# Editing an antibody Fv against a bacterial KTSC domain-containing protein

The target, a bacterial KTSC domain-containing protein or one domain of it: MSAKEDKFKEIFFTIKEELPSASLEIEADNVSITINSNNPDPTKISMEVTDHVYRVIYWDGYAINEYYDYQNFNKALKKFRKFSEKALINIKKFGIK

The starting antibody Fv, with each chain numbered sequentially: VH: DVQLVESGGGLVQPGGSLRLSCTVSGIDLKYSLMTWVRQAPGKGLEYIGYIDFDGNTDYADSVKGRFTISKDTSKNTVYLQMNSLRAEDTAVYYCARLDYLLKLLKLWGQGTLVTVSS VL: DIQMTQSPSTLSASVGDRVTITCQSSQNFGEYNFLSWYQQKPGKAPKLLIYWADRLESGVPSRFSGSGSGTEFTLTISSLQPDDFATYYCAGYFDSYTVTFGQGTKLEIK

Predicted structure:
């Protein structure tokens, strides 16, 4: 039933181990991981789903807002993992923004 | 809080088989990528293989076809089945957890010794 | 196949010495340099010292440092202490979950 949710949980728990302030929200058409901080618009990785299109979004909490669209979930998930890696690296290098 | 504990090592004859276990506590194996690494006496670290979240595996050429990694998430345990053992398989065997986003091995077990000898 | 070559294989040094160990990769790491350094003492599991070539792991003494990029990397101990006599390994990740280890450098007391 929740095979897709389990994949987001595996990513979330890896992030949570390094960044305890991280939170996961799973909704019908949207999944997001937020790195909570004093920033009112904190770092966020998300996937939005509309009519078989998976939009993967990275907000760096400061200036960069990137997205890519996919029709294939596994390709979208791979990009979600890459954005999660990028977010974690940026935060460990430069601190939470 | 997080521990990896290997067990099942011992003395085995050439051509024999042995199954190692790596029991994980403090984290859920369902969401972990686990790696086996061995070290022959007086030698360096050698990658053996991994098992990912979906049960997909990879193996070093030196053990491919003889070793099998599996897991039982209900027991929070990873296994290394070693068949057709040779003297050169004598080593301390470690399990370790890969942080696959940061690409590093921070969490290691204490190791278990396998001796392949007549 | 990817190979990681450390030099020297064995190094003799005294307390207080500055030591440098090198690691050369047959393949370029690219942007993130997923190269780590581990310390191992007899009968113990490896311990992470440095990750991403130059980042010090929490709790590791500041006398340890790493540098390098691409294919060539160094581990430096600025003033050797008695606790530092051990074997050191570089390790790298490239495009998979497969780790590649250097052959190790044994640091011995002179």
């Amino acid at each position: 039933m929740s095979a897709k949710e389990d994949k987001f949980k595996e990513i979330f728990f890896t992030i949570k181990e390094e960044l305890p302030s991280a939170s996961l929200e799973i909704e019908a058409d949207n999944v997001s991981i937020t790195i909570n901080s004093n920033n009112p618009d904190p770092t966020k990785i998300s996937m939005e789903v509309t009519d078989h299109v998976y939009r993967v979004i990275y907000w760096d909490g400061y200036a960069i807002n990137e997205y890519y669209d996919y029709q294939n979930f596994n390709k979208a998930l791979k990009k979600f993992r890459k954005f999660s890696e990028k977010a974690l690296i940026n935060i460990k290098k430069f601190g939470i923004k | 809080d997080v521990q990896l504990v290997e067990s099942g090592g011992g003395l085995v004859q050439p051509g024999g088989s042995l199954r190692l276990s790596c029991t994980v506590s403090g984290i859920d194996l369902k969401y972990s990528l686990m790696t086996w690494v061995r070290q022959a006496p007086g030698k360096g670290l050698e990658y053996i293989g991994y098992i990912d979240f979906d049960g997909n595996t990879d193996y070093a050429d030196s053990v491919k076809g003889r070793f099998t990694i599996s897991k039982d998430t209900s027991k929070n345990t990873v296994y290394l089945q070693m068949n057709s053992l040779r003297a050169e398989d004598t080593a301390v065997y470690y399990c370790a957890r890969l942080d696959y986003l940061l690409k590093l091995l921070k969490l290691w077990g204490q190791g278990t010794l396998v001796t392949v000898s007549s | 196949d990817i190979q990681m070559t450390q030099s020297p294989s064995t190094l003799s040094a005294s307390v207080g010495d500055r030591v440098t160990i090198t690691c050369q990769s047959s393949q370029n790491f690219g942007e993130y340099n997923f190269l780590s350094w581990y310390q191992q003492k007899p009968g113990k599991a490896p311990k992470l010292l440095i990750y991403w070539a130059d980042r010090l792991e929490s709790g590791v003494p500041s006398r340890f440092s790493g540098s390098g990029s691409g294919t060539e990397f160094t581990l430096t101990i600025s003033s050797l202490q008695p606790d530092d006599f051990a074997t050191y390994y570089c390790a790298g990740y490239f495009d998979s979950y497969t780790v590649t280890f250097g052959q190790g450098t044994k640091l011995e007391i002179k």

All structures and binding effects described here were computed, and none was measured.

## Heavy-chain K30H and light-chain Y32V

The predicted effect of heavy-chain K30H with light-chain Y32V was unfavorable. In the parent sequence, K30 in CDR-H1 formed a salt bridge with target D6, and Y32 in CDR-L1 rested against target I89. Histidine is usually uncharged and valine offers less surface, so either edit could have been responsible. The variant could not be placed reliably on the target and was dropped.

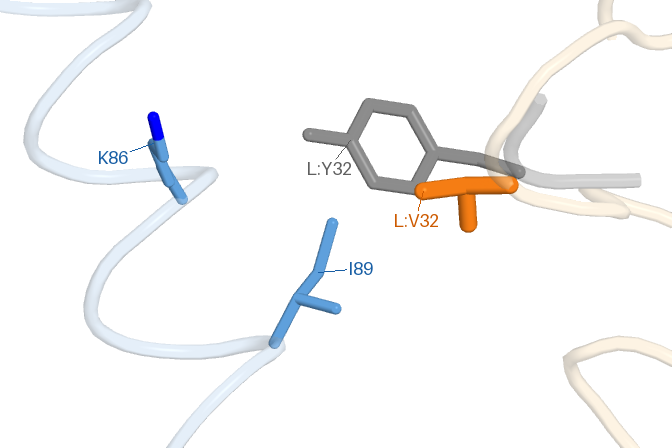
Light-chain Y32V is shown near target K86 and I89, with the old side chain gray, the new one orange and target residues blue. The close-ups each come from a single predicted structure, whose polar contacts are dashed; the text follows the consensus of the predictions, so the two can differ.

## Heavy-chain D54T and light-chain Y32W

Heavy-chain D54T with light-chain Y32W impaired predicted binding. Threonine removed the charge that paired D54, in CDR-H2, with target K7, while tryptophan added bulk beside target I89. No dependable pose emerged, the two effects could not be separated, and neither edit was kept.

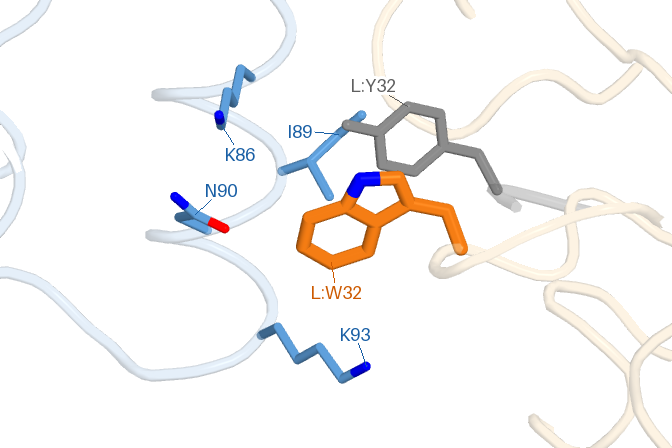
Light-chain Y32W is shown with target K86, I89, N90 and K93.

## Heavy-chain L102I

With heavy-chain L102I, the Fv was expected to bind about as well as the parent sequence. Isoleucine at this CDR-H3 position lay against target E18, L88 and K92, just as its isomer had. Elsewhere, heavy-chain K103 lost its salt bridge to target E85, and heavy-chain K106 approached the similarly charged target K92, without evident cost. Leucine was retained.

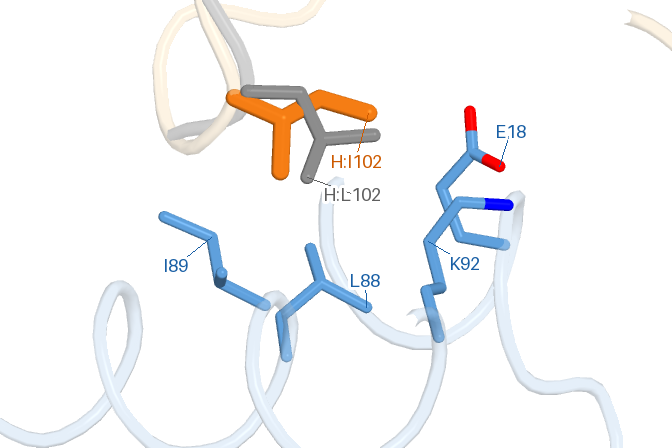
Heavy-chain L102I is shown with target E18, L88, I89 and K92.

## Heavy-chain D99N

In the modelled complex, the heavy-chain D99N variant bound far more favorably than the parent sequence. The aspartate in CDR-H3 had sat close to target E18, another negative charge. Asparagine, similar in shape but neutral, only grazed target T14, E17 and E18, so relief of repulsion was the likely explanation. Heavy-chain Y100 also gained contact with target R81. This variant became the parent sequence.

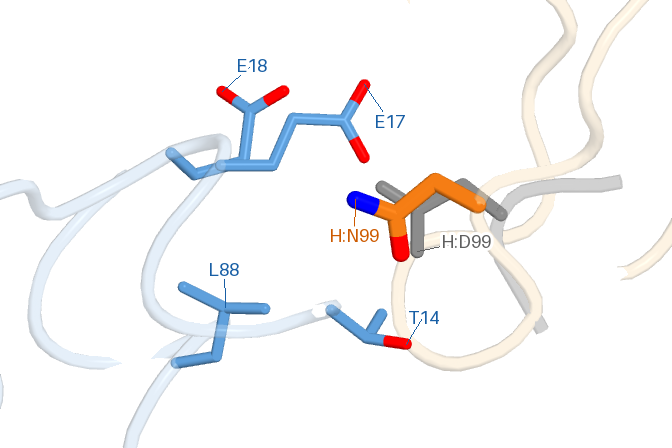
Heavy-chain D99N is shown with target T14, E17, E18 and L88.

## Heavy-chain Y31H, R97Y, N99G and L101D

Combining heavy-chain Y31H, R97Y, N99G and L101D gave a variant predicted to underperform the parent sequence badly. Y31 in CDR-H1 had hydrogen-bonded to target D6 and covered K9, E10 and F13. In CDR-H3, R97 had formed a salt bridge with target E17, N99 had made light contact, and L101 had nestled against target T14, E85 and L88. Aspartate seemed ill suited to that last site, between an acid and a leucine, but the pose was uncertain and no single edit could be blamed. All were discarded.

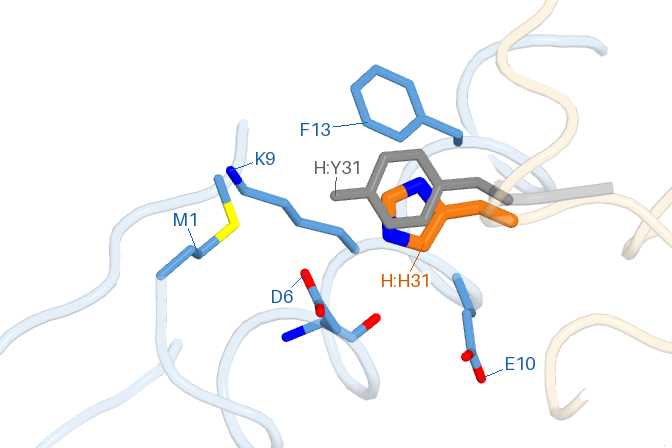
Heavy-chain Y31H is shown near target D6, K9, E10 and F13, with the variant laid onto the earlier design's pose.

## Heavy-chain Y31E

After heavy-chain Y31E, computed binding fell sharply. The edit replaced a ring spread across target D6, K9, E10 and F13 with a negative charge beside acidic D6 and E10. Lost packing and added repulsion probably both mattered, although no trustworthy pose was available to show it. Tyrosine stayed.

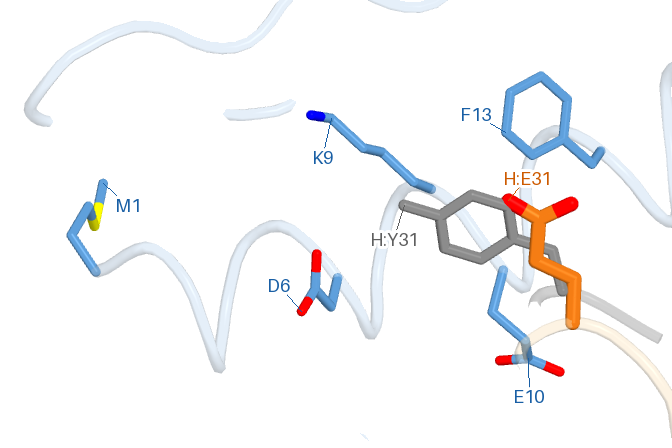
Heavy-chain Y31E is shown with target D6, K9, E10 and F13.

## Heavy-chain F53N

The predicted effect of heavy-chain F53N, in CDR-H2, was unfavorable. Asparagine touched target E10, as phenylalanine had, while heavy-chain Y100 traded contact with target R81 for E10. These shifts did not clearly explain the loss, though a nonpolar side chain may sit better against the hydrocarbon stem of E10. The edit was rejected.

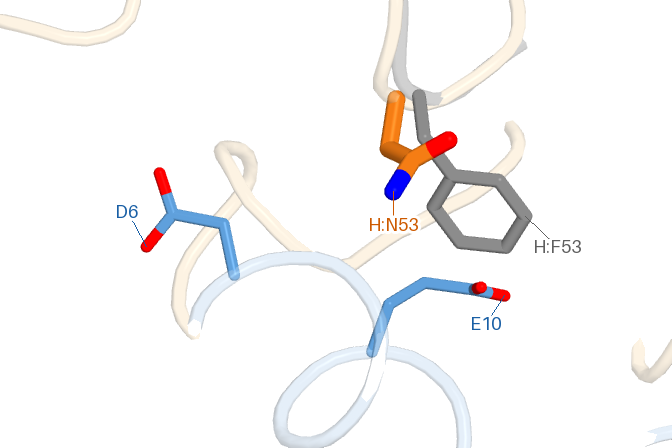
Heavy-chain F53N is shown with target D6 and E10.

## Heavy-chain R97N

Heavy-chain R97N weakened modelled binding. Arginine had formed a salt bridge with target E17, which the shorter asparagine scarcely reached, and heavy-chain Y100 lost contact with target R81. Position 97 apparently needed a side chain able to engage E17 properly, so the parent sequence stood.

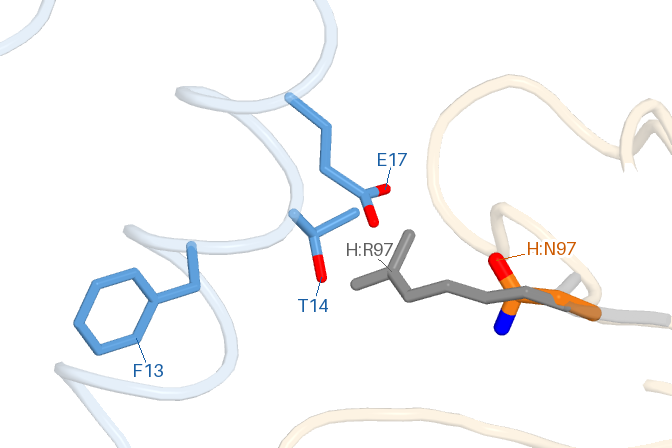
Heavy-chain R97N is shown with target F13, T14 and E17.

## Light-chain F34Y

With light-chain F34Y, the Fv became a stronger predicted binder. Phenylalanine in CDR-L1 had leaned on target I89, whereas tyrosine used its added hydroxyl to hydrogen-bond to target E85. Heavy-chain Y100 also gained a hydrogen bond to the backbone of target I11. Supplying a donor to the acidic E85 plausibly accounted for the gain, and the edit joined the parent sequence.

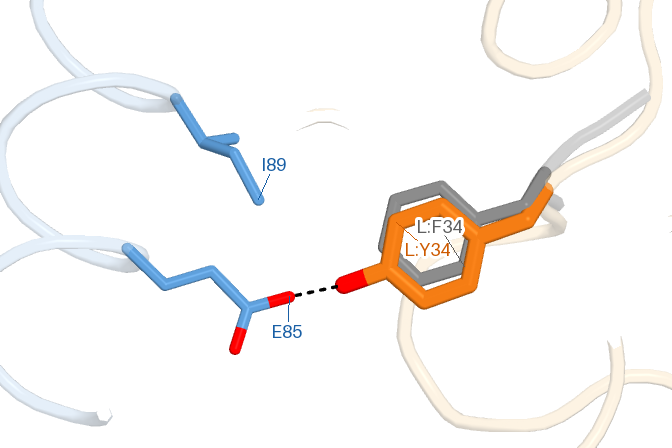
Light-chain F34Y is shown with target E85 and I89.

## Heavy-chain L102A

In the model, the heavy-chain L102A variant bound about as favorably as the parent sequence. Leucine had contacted target E18, L88, I89 and K92, while alanine only brushed L88. Heavy-chain Y100 lost its bond to target I11, but heavy-chain N99 gained hydrogen bonds to target E17 and the T14 backbone, which may have offset the losses. The edit was not adopted at this step.

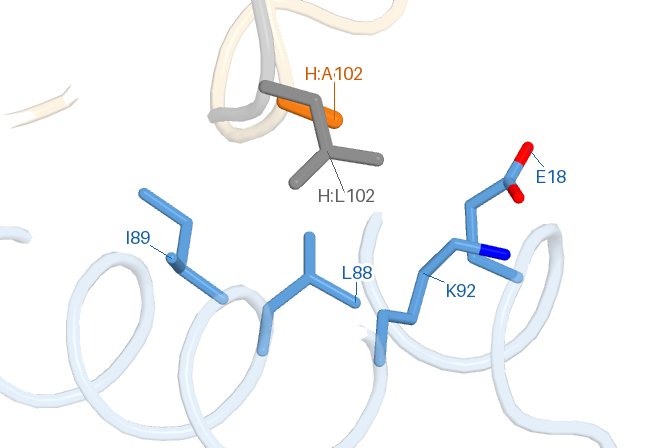
Heavy-chain L102A is shown with target E18, L88, I89 and K92.

## Heavy-chain N99L and light-chain Y32E

The variant pairing heavy-chain N99L with light-chain Y32E was predicted to fall far short of the parent sequence. N99 had lightly touched target T14, E18 and L88, and Y32 by then had no consistent contact. Leucine cannot hydrogen-bond through its side chain, and glutamate may have been repelled by target E85. Without a credible pose, either explanation remained conjecture. Both edits were dropped.

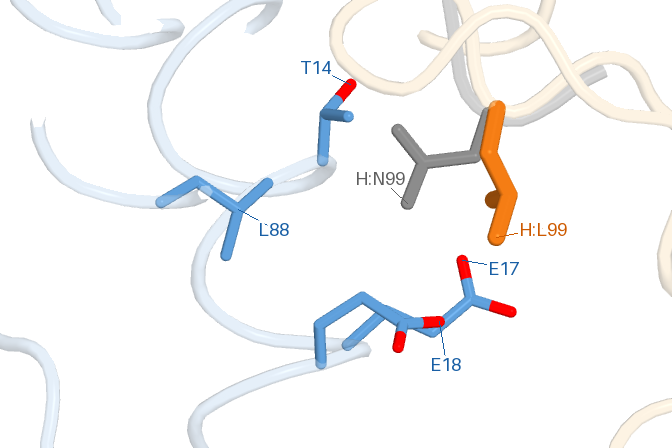
Heavy-chain N99L is shown with target T14, E17, E18 and L88.

## Heavy-chain Y100F and light-chain R55Y

Following heavy-chain Y100F and light-chain R55Y, computed binding rose. In CDR-H3, phenylalanine gave up the hydrogen bond to target I11 and the contact with R81, but kept its ring against I11 and T14 and reached E10. In CDR-L2, arginine had only skimmed target K93, whereas tyrosine lay against it and hydrogen-bonded to the backbone of target K92. Removing a positive charge near these lysines may have helped, though neither edit was tested alone. Both entered the parent sequence.

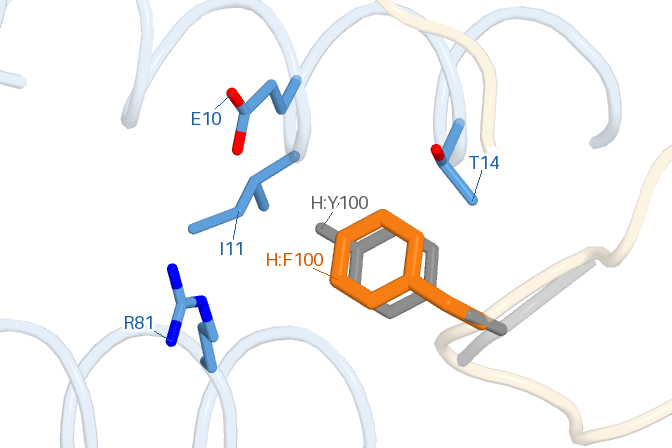
Heavy-chain Y100F is shown with target E10, I11, T14 and R81.

## Heavy-chain R97H

The predicted effect of heavy-chain R97H was roughly neutral. A hydrogen bond to target E17 replaced the salt bridge. Set beside R97N, this suggested that reaching E17 with a donor mattered more than carrying a full charge. The parent sequence kept arginine.

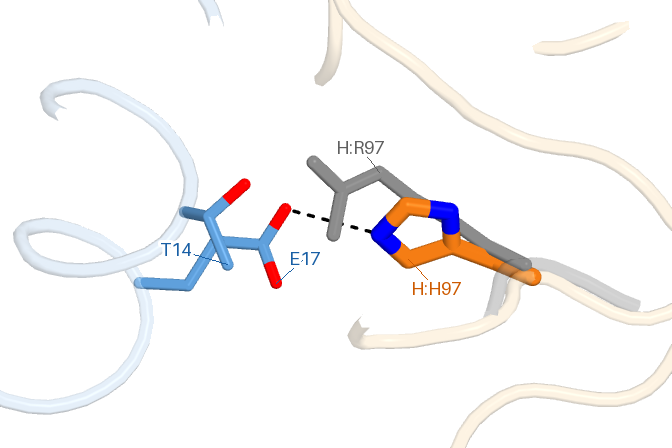
Heavy-chain R97H is shown with target T14 and E17.

## Heavy-chain F53P, R97H and L102A, and light-chain Y55S

Heavy-chain F53P, R97H and L102A together with light-chain Y55S enhanced predicted binding. Proline preserved nonpolar contact with target E10, and histidine both touched and hydrogen-bonded to target E17. Alanine gave up most contact with target E18 and L88, while serine lost the bond to target K92 and only grazed K93.

As with L102A alone, heavy-chain N99 gained hydrogen bonds to target E17 and the T14 backbone, hinting that a smaller residue at 102 let the loop settle differently. Yet R97H and L102A had each been about neutral alone, so no single edit could take the credit. The whole set was carried into the parent sequence.

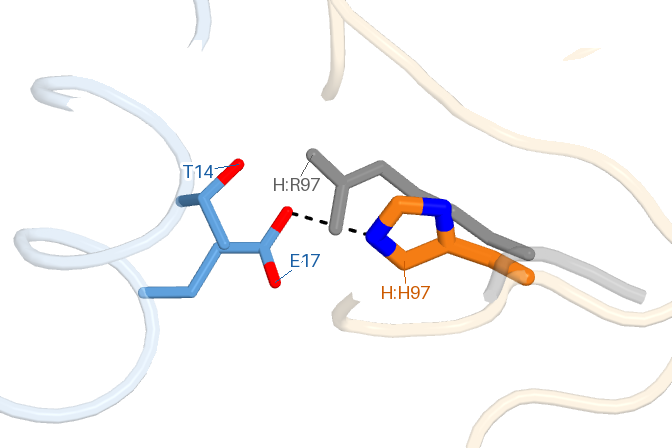
Heavy-chain R97H is shown in this combined variant with target T14 and E17.

## Heavy-chain Y31F and light-chain Y51F

With heavy-chain Y31F and light-chain Y51F, the Fv was expected to bind much like the parent sequence. F31 lost the hydrogen bond to target D6 but still covered D6, K9, E10 and F13. F51, in the framework, rested on target K92 as tyrosine had. The rings seemed to matter more than their hydroxyls. Neither edit was kept.

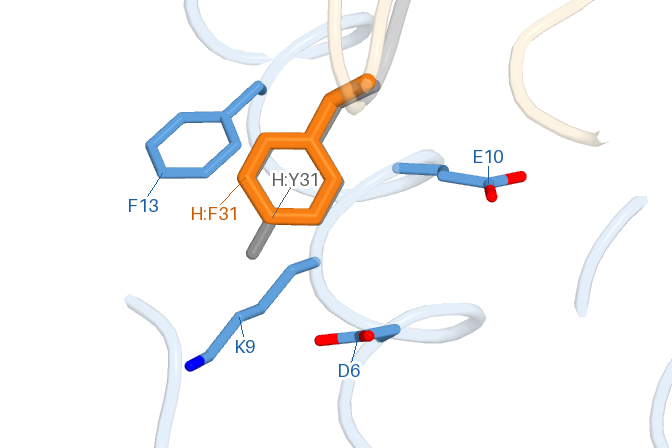
Heavy-chain Y31F is shown with target D6, K9, E10 and F13.

## Light-chain W52Q

In the modelled complex, the light-chain W52Q variant bound about as favorably as the parent sequence. Tryptophan in CDR-L2 had spanned target I89, K92 and K93, while glutamine retained only I89. Heavy-chain L101 left target R81 and, along with A102, settled against target L88, perhaps compensating. Tryptophan was retained.

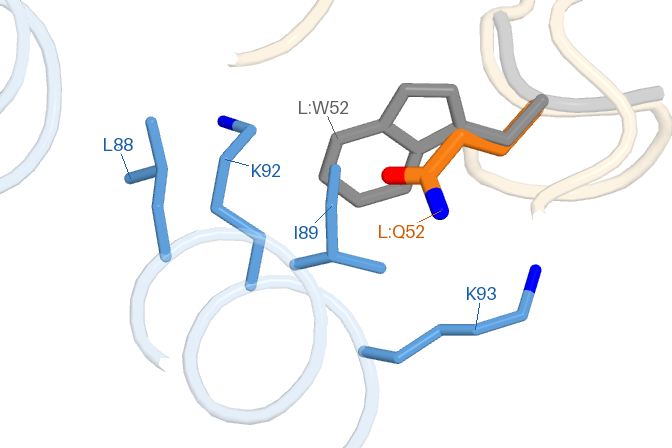
Light-chain W52Q is shown with target L88, I89, K92 and K93.

## The final design

The best design carried heavy-chain F53P, R97H, D99N, Y100F and L102A, with light-chain F34Y and R55S. Its interface was confidently modelled, and its predicted binding far exceeded that of the starting Fv.

Final sequence: VH: DVQLVESGGGLVQPGGSLRLSCTVSGIDLKYSLMTWVRQAPGKGLEYIGYIDPDGNTDYADSVKGRFTISKDTSKNTVYLQMNSLRAEDTAVYYCAHLNFLAKLLKLWGQGTLVTVSS VL: DIQMTQSPSTLSASVGDRVTITCQSSQNFGEYNYLSWYQQKPGKAPKLLIYWADSLESGVPSRFSGSGSGTEFTLTISSLQPDDFATYYCAGYFDSYTVTFGQGTKLEIK

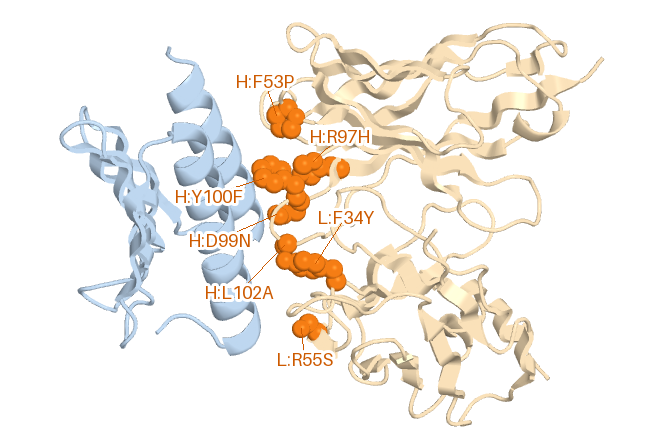
The whole final complex is shown with the target pale blue, the binder pale orange and the side chains that differ from the start as orange spheres.

## What the predictions favored

Against the acidic helical face bearing target D6, E10, E17 and E18, the predictions favored an aromatic ring at heavy-chain 31, a nonpolar residue at 53, arginine or histidine at 97, and neutral, polar asparagine at 99. Heavy-chain F100 and L101 supplied hydrophobic contact around target T14, and light-chain Y34 offered a donor to target E85. The salt bridges from heavy-chain K30, D54 and K106 to target D6, K7 and E18 persisted, though none was tested in isolation. Heavy-chain 102 and light-chain 52 tolerated smaller side chains.

The predictions argued most strongly against acidic residues at heavy-chain 31 and 99, beside the target's own acids, and also against asparagine at heavy-chain 53 or 97. Every variant altering light-chain Y32 fared worse, but always in company with another edit, so that position called only for caution.